The target is a WGR domain-containing protein from Chromatiaceae, possibly a single domain of it.

Target sequence: MRRWVNAETFRYYQADLIQDLFGEWSVITAWGGLGTCRGQLRKVWVANREEGEKQLLAIDKRRRQRGYCSIPHEHDGDDMDA

Starting minibinder sequence: SPEFERQLKNPKIQGPLATFAKDVYQMIQQLPQKKKVKTIKKMLKNVKKHKKQHKKNPAQVRNLEILEKLLKILLKEVEAAQ

Modelled complex:
């Protein structure tokens, strides 16, 4: 899960690269503001993991151009040795 | 910031507001100490502006007021650590 915030407009953006039960890859994005109970959601099928990673990089570039800051990836409860 | 983290346990702080507040905290923690104060103060100025721009949306104003209180707590803790 990747997350971005705009601290001037108080909006958020998030994206996840997932693989379904059939081995197919998708990029799922969600976005919104602090005044809504729900955000918007979009799913895009991608040919493979590498194309999904390219889409995440493109999303990061566009978010930064629109004044968003990337949020550092937190340990998602995975117990990985450093 | 123990007081900031303790306040995030408040059941009135939920959903996009809670996620946004955590994301902002992580962003600020990655900054050099000198930039933390400046960034928090800029965000507080932006919160006041955004509240005026969205005064007809009570849910958004309420969430911004809570975020403003959280940022003031964080500012006091960061200033005390200098």
């Amino acid at each position: 899960m990747r997350r971005w915030v705009n601290a001037e407009t108080f909006r958020y953006y998030q994206a996840d690269l997932i693989q379904d039960l059939f081995g197919e890859w998708s990029v799922i994005t969600a976005w919104g503001g602090l005044g809504t109970c729900r955000g918007q959601l979009r799913k895009v099928w991608v040919a493979n993991r590498e194309e999904g990673e390219k889409q995440l990089l493109a999303i990061d570039k566009r978010r930064r151009q629109r004044g968003y800051c990337s949020i550092p990836h937190e340990h998602d409860g995975d117990d990985m040795d450093a | 910031s123990p007081e900031f983290e303790r306040q995030l346990k408040n059941p009135k702080i939920q959903g996009p507001l809670a996620t946004f507040a955590k994301d902002v905290y992580q962003m600020i923690q990655q900054l050099p100490q000198k930039k933390k104060v400046k960034t928090i103060k800029k965000m507080l100025k932006n919160v006041k502006k955004h509240k005026k721009q969205h005064k007809k949306n009570p849910a958004q104003v309420r969430n911004l007021e809570i975020l403003e209180k959280l940022l003031k707590i964080l500012l006091k803790e960061v200033e005390a650590a200098q």

All structures here are computed, and every effect on binding is a prediction drawn from them rather than a measurement.

## Variant 1: K22R

Once K22R is made, binding is expected to stay level with the running best, here the starting design. Neither lysine nor arginine at this site on binder helix 2 keeps a steady contact with the target, which probably explains the indifference. K22 stays.

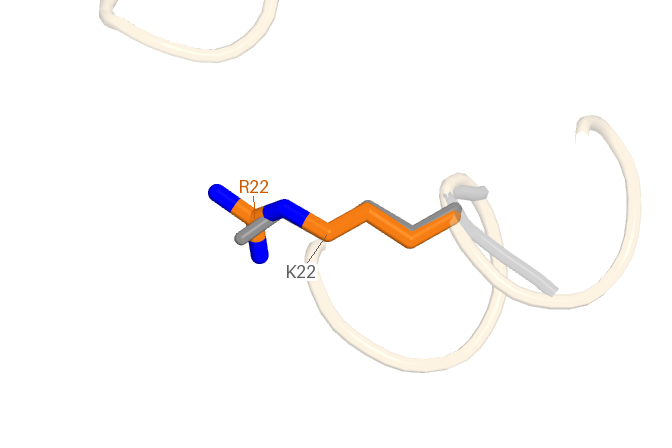
K22R, with the old side chain gray and the new one orange; target residues, blue in close-ups, are too distant to appear here. Here and below, any dashes link polar atoms that lie close in one sampled model; the text goes by what most predictions agree on, which may be fewer bonds.

## Variant 2: P16K, H50N, Q60I

Together, P16K, H50N and Q60I have no expected effect on affinity. On binder helix 2, P16 only grazes target Y12, G33 and L34, whereas lysine lies against all three and hydrogen-bonds to the backbone of G33 and T36. On helix 3, N50 stays against target F10 but bonds to the backbone of E8 instead of T9. On helix 4, I60 meets target G35 as glutamine does.

Other contacts form around target L34 and G35, but binder N63 loses its hydrogen bond to L34, and binder L64 leaves target F10. Gains and losses may cancel, and none of the edits is kept.

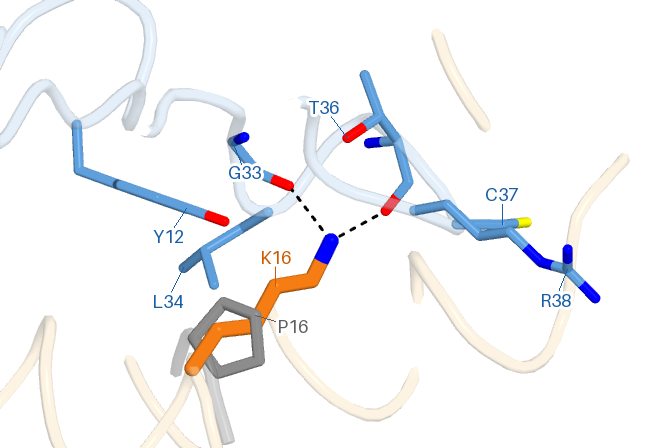
P16K with target Y12, G33, L34 and T36.

## Variant 3: L64W

For L64W, the predicted verdict is a loss. Leucine on binder helix 4 rests against target F10, and tryptophan reaches L34 as well. Although new contacts appear elsewhere, binder H50 and N63 lose their hydrogen bonds to the target backbone, suggesting that the bulky ring disturbs its neighbours. L64 stays.

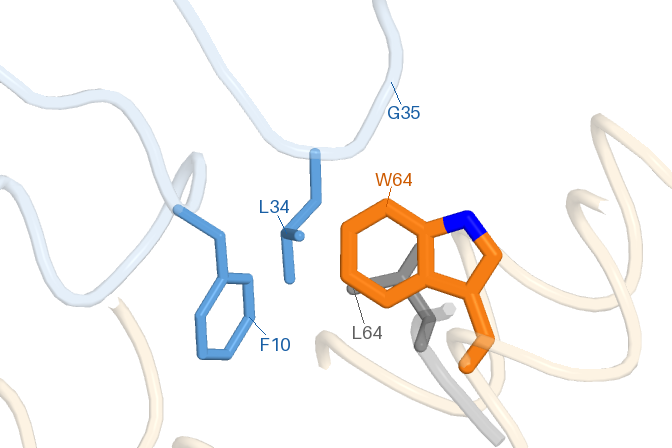
L64W beside target F10, L34 and G35.

## Variant 4: F20V

In modelled binding, the F20V variant is severely impaired. F20, on binder helix 2, spans target strand residues V5, F10 and R11 and loop residue L34. With valine, the binder cannot be placed reliably, so there are no new contacts to compare. A short, branched side chain probably cannot cover what the ring covers, and F20 is retained.

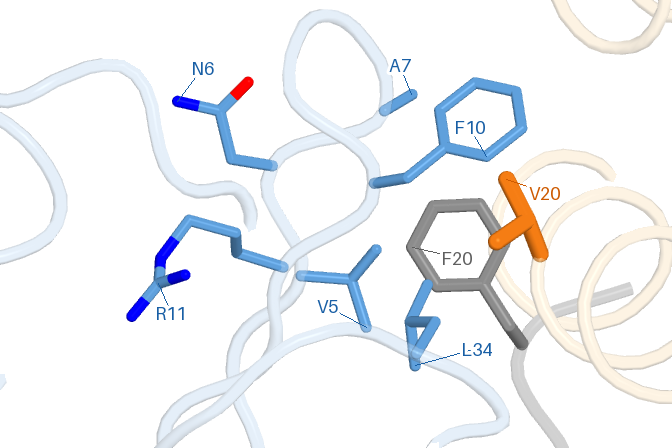
F20V among target V5, F10, R11 and L34.

## Variant 5: Q60L

After Q60L, the binder is predicted to hold the target more tightly than the running best does. Glutamine meets only target G35, while leucine also lies against L34; elsewhere, binder P16 gains contact with target C37. A nonpolar side chain plausibly suits the leucine in this target loop. Q60L is carried forward.

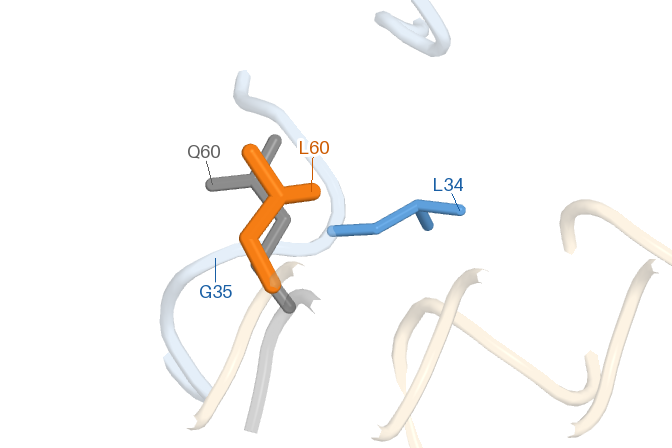
Q60L with target L34 and G35.

## Variant 6: D23E

In the D23E variant, the computed interaction is greatly weakened. D23, on binder helix 2, forms a salt bridge with target R3 and sits against V5 and I71. Glutamate preserves the charge, yet no dependable binding arrangement emerges, which suggests that side-chain length matters here. D23 stays.

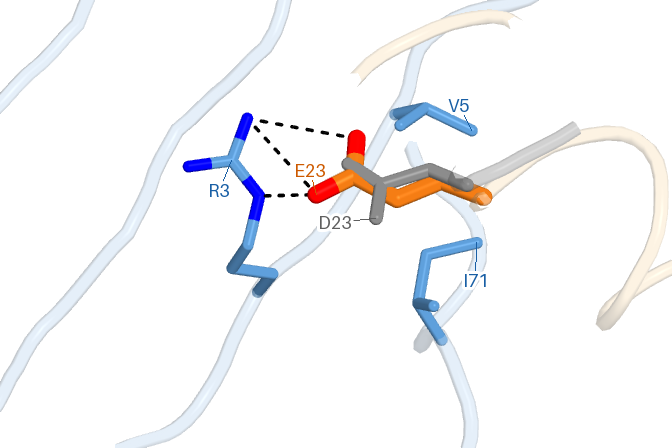
D23E with target R3, V5 and I71.

## Variant 7: V47A

Once V47A is introduced, binding is expected to increase relative to the running best. Both residues, on binder helix 3, touch target F10, so the contacts do not explain the gain. The smaller side chain may let that ring settle more comfortably. V47A joins Q60L in the running best.

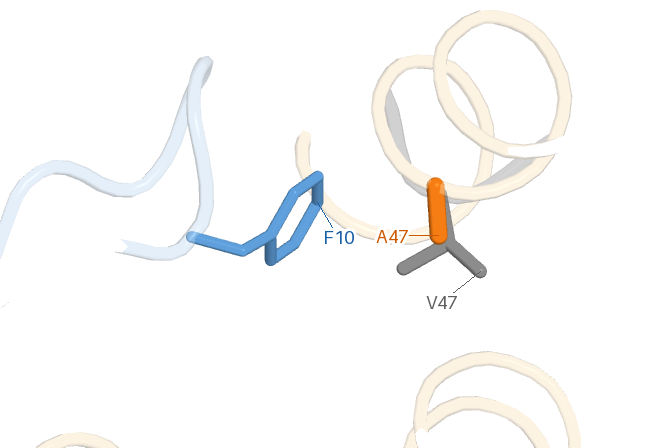
V47A beside target F10.

## Variant 8: F20M, A47V, L60V

The predicted effect of F20M, A47V and L60V on affinity is strongly detrimental. In the running best, these binder positions together cover target F10 and L34; the variant yields no trustworthy placement. It removes the aromatic ring, reverses V47A and shortens L60, and any of these could contribute. All three edits are dropped.

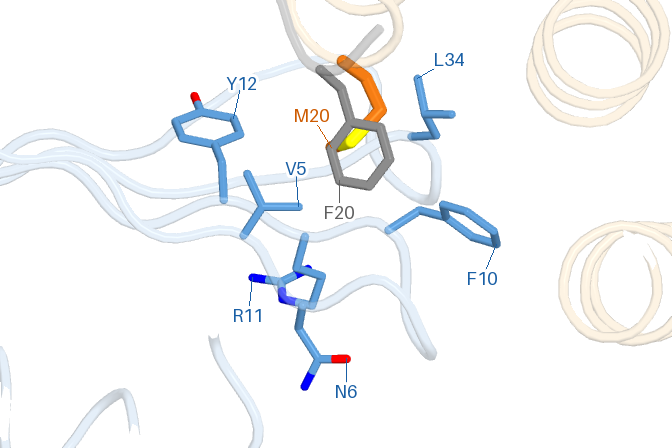
F20M among target V5, F10, R11 and L34.

## Variant 9: Q26L, K42H, L60V

For Q26L, K42H and L60V, the computed verdict is a loss. Binder L26 keeps glutamine's contact with target I71, and H42 hydrogen-bonds to target E8, which lysine only brushes. However, V60 scarcely reaches target L34 and G35, binder N46 leaves E8, and binder H50 loses its bond to target T9. Poorer packing at position 60 is a plausible cause, though it is not isolated. The running best stands.

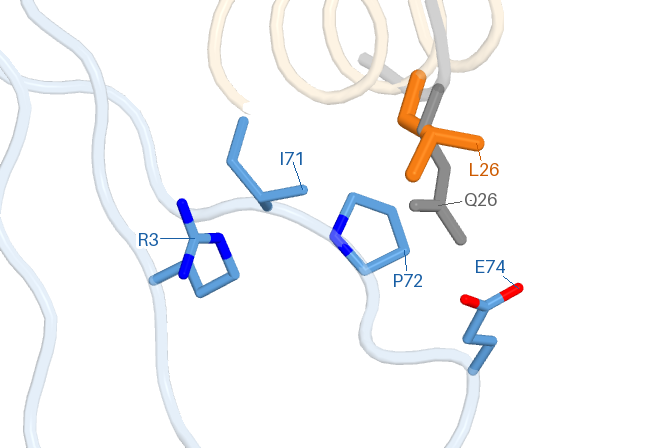
Q26L near target R3, I71, P72 and E74.

## Variant 10: N46H

In predicted binding, the N46H variant is unchanged. On binder helix 3, histidine keeps asparagine's contacts with target E8 and F10 but lacks its hydrogen bond to the A7 backbone. That bond therefore seems to contribute little. N46 stays.

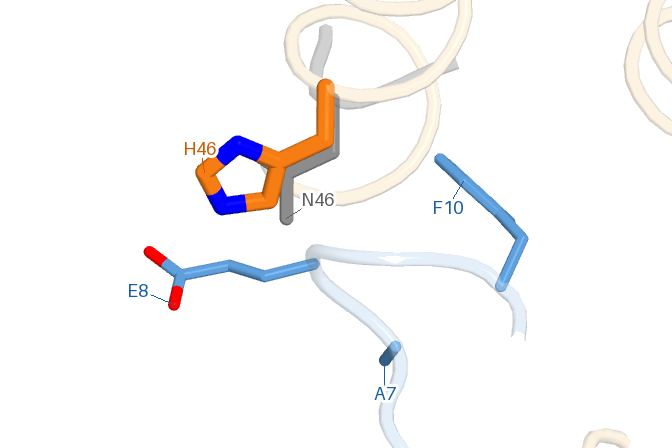
N46H with target A7, E8 and F10.

## Variant 11: Q26M

After Q26M, the binder is expected to hold the target about as tightly as the running best does. Methionine on binder helix 2 extends the contact from target I71 to P72, apparently too small an addition to matter. The edit is not kept.

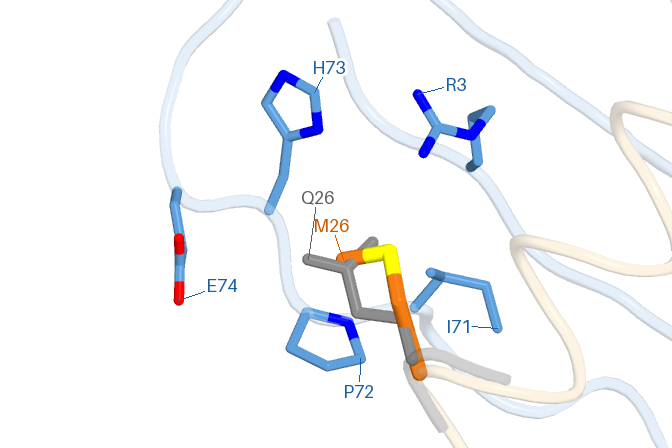
Q26M near target I71, P72, H73 and E74.

## Variant 12: H50F

In the H50F variant, the modelled interaction is preserved. Phenylalanine lies against target T9 and F10 as histidine does, but cannot hydrogen-bond to the T9 backbone. Ring packing may be sufficient here, or may make up for the missing bond. H50 stays.

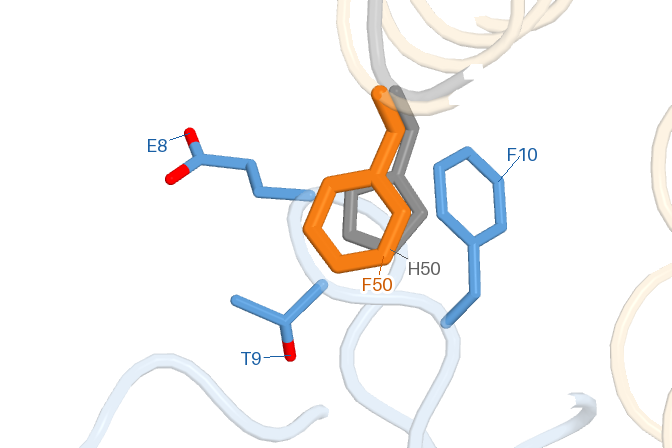
H50F with target E8, T9 and F10.

## Variant 13: Y25K, Q26K, A59Q

Once Y25K, Q26K and A59Q are combined, binding is expected to rise above that of the running best. Binder position 25 has no lasting target contact before or after. K26 reaches beyond target I71 to P72 and E74, whose negative charge may offset the repulsion from nearby target R3. On binder helix 4, A59 only skims target L34 and G35, whereas glutamine settles against G35 and T36. No single edit can be credited, and all three are carried forward.

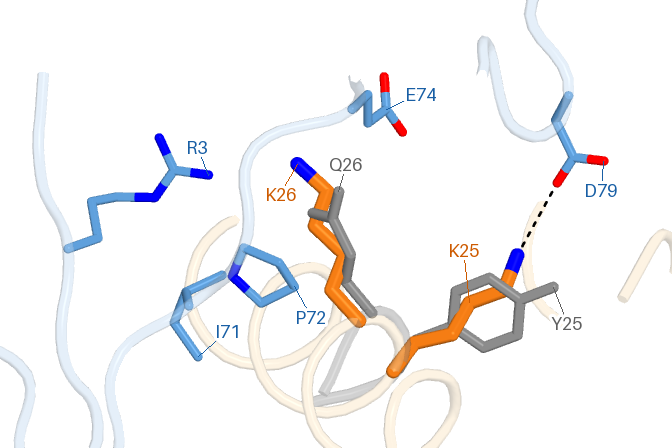
Q26K and Y25K with target R3, I71, P72, E74 and D79.

## Variant 14: N46D

No effect on affinity is expected from N46D. Aspartate keeps the contact with target F10, but stops packing against E8 and places a like charge near it. Binder K42 gains a salt bridge with that glutamate, perhaps compensating. N46 is retained.

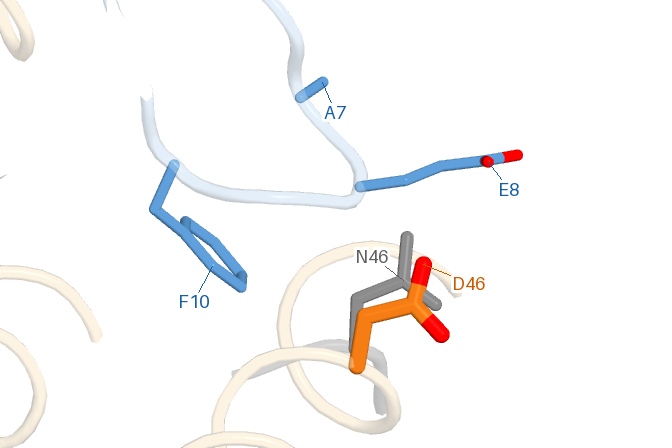
N46D with target A7, E8 and F10.

## Variant 15: P58K

For P58K, the predicted verdict is neutral. Neither residue at this site on binder helix 4 engages the target consistently. Neighbouring N57 gains a hydrogen bond to the backbone of target G35 without evident benefit, and P58 stays.

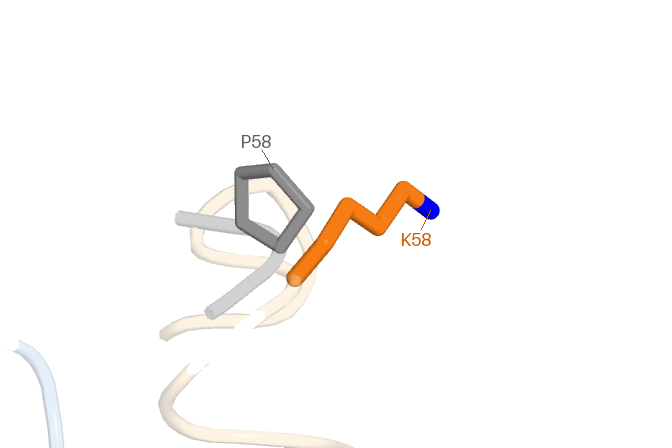
P58K, with no target residue near enough to be drawn.

## Variant 16: D23E

Modelled binding is severely impaired when D23E is made on the current running best. This time the binder can be placed: glutamate keeps the salt bridge with target R3 and the contact with I71, but loses V5, while binder P16 parts from target Y12. The salt bridge alone thus seems insufficient, and the shorter aspartate probably allows a closer fit. D23 stays.

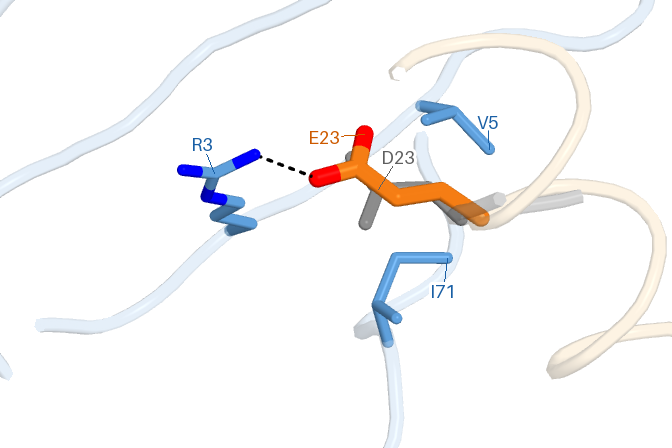
D23E beside target R3, V5 and I71.

## Variant 17: Q30S

After Q30S, the binder's predicted hold on the target is about as tight as that of the running best. Glutamine on binder helix 2 rests on target P72, which serine hardly reaches. Binder M27 also leaves target C69, while binder N46 gains a bond to the backbone of target A7. These changes appear minor or offsetting, and Q30 stays.

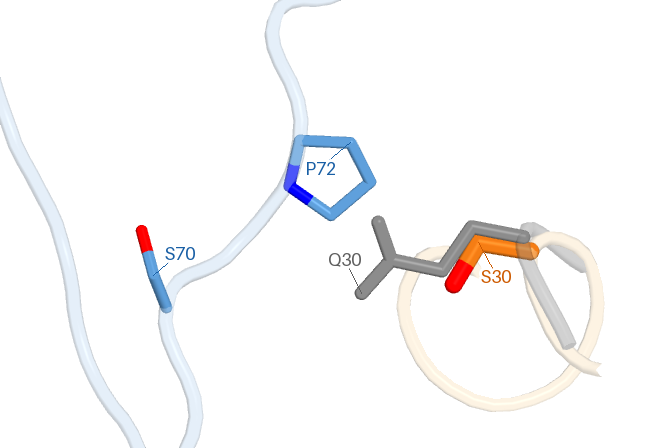
Q30S with target S70 and P72.

## Variant 18: F20D, M27L, Q59K

The computed effect of F20D, M27L and Q59K on affinity is strongly detrimental, and the binder shifts on the target. D20 keeps target L34, pairs with R3 and bonds to the G35 backbone, but gives up V5, F10 and R11. Binder position 27 moves from target C69 to V5, A7 and I71, and position 59 trades target G35 and T36 for a glancing contact with C37. Loss of the ring is a likely cause, in line with F20V, although the other edits may contribute. None is kept.

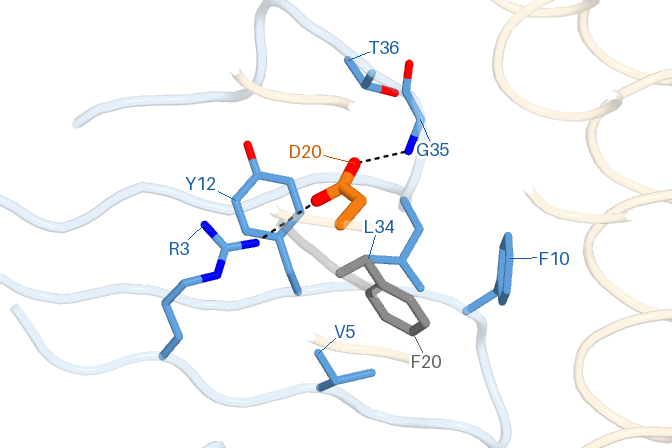
F20D among target R3, V5, F10, L34 and G35.

## The final design and what the target favors

The overall best is variant 13, which carries Y25K, Q26K, V47A, A59Q and Q60L. It is predicted to bind far better than the starting design, with a confidently modelled interface.

Final sequence: SPEFERQLKNPKIQGPLATFAKDVKKMIQQLPQKKKVKTIKKMLKNAKKHKKQHKKNPQLVRNLEILEKLLKILLKEVEAAQ

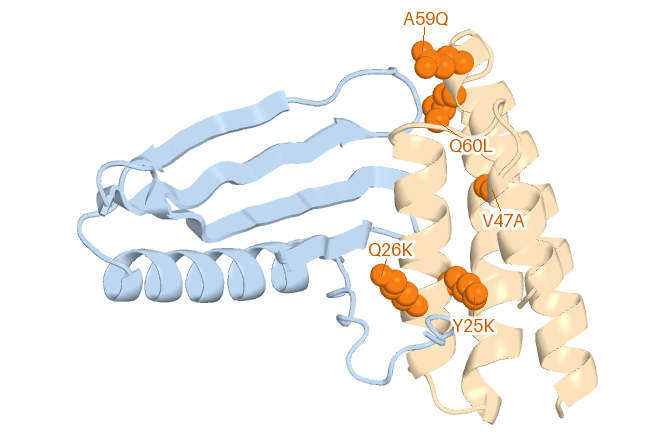
The final complex, with the target pale blue, the binder pale orange and side chains that differ from the start as orange spheres.

The predictions favor a binder anchored by two residues on helix 2: aromatic F20 across target V5, F10, R11 and L34, and short, acidic D23 against target R3, V5 and I71. Around target F10, they prefer alanine to valine at binder position 47 and leucine to tryptophan at 64, and accept either histidine or phenylalanine at 50. Against target L34 and G35, leucine is the best-supported choice at binder position 60. Binder K25, K26 and Q59 are favored as a set.

Binder positions 22, 30, 46 and 58 tolerate the edits tried without predicted gain, and an added hydrogen bond or salt bridge does not by itself signal improvement. The predictions argue most strongly against removing the ring at position 20 or lengthening the acid at 23, then against added bulk at 64 and, less certainly, shortening the leucine at 60.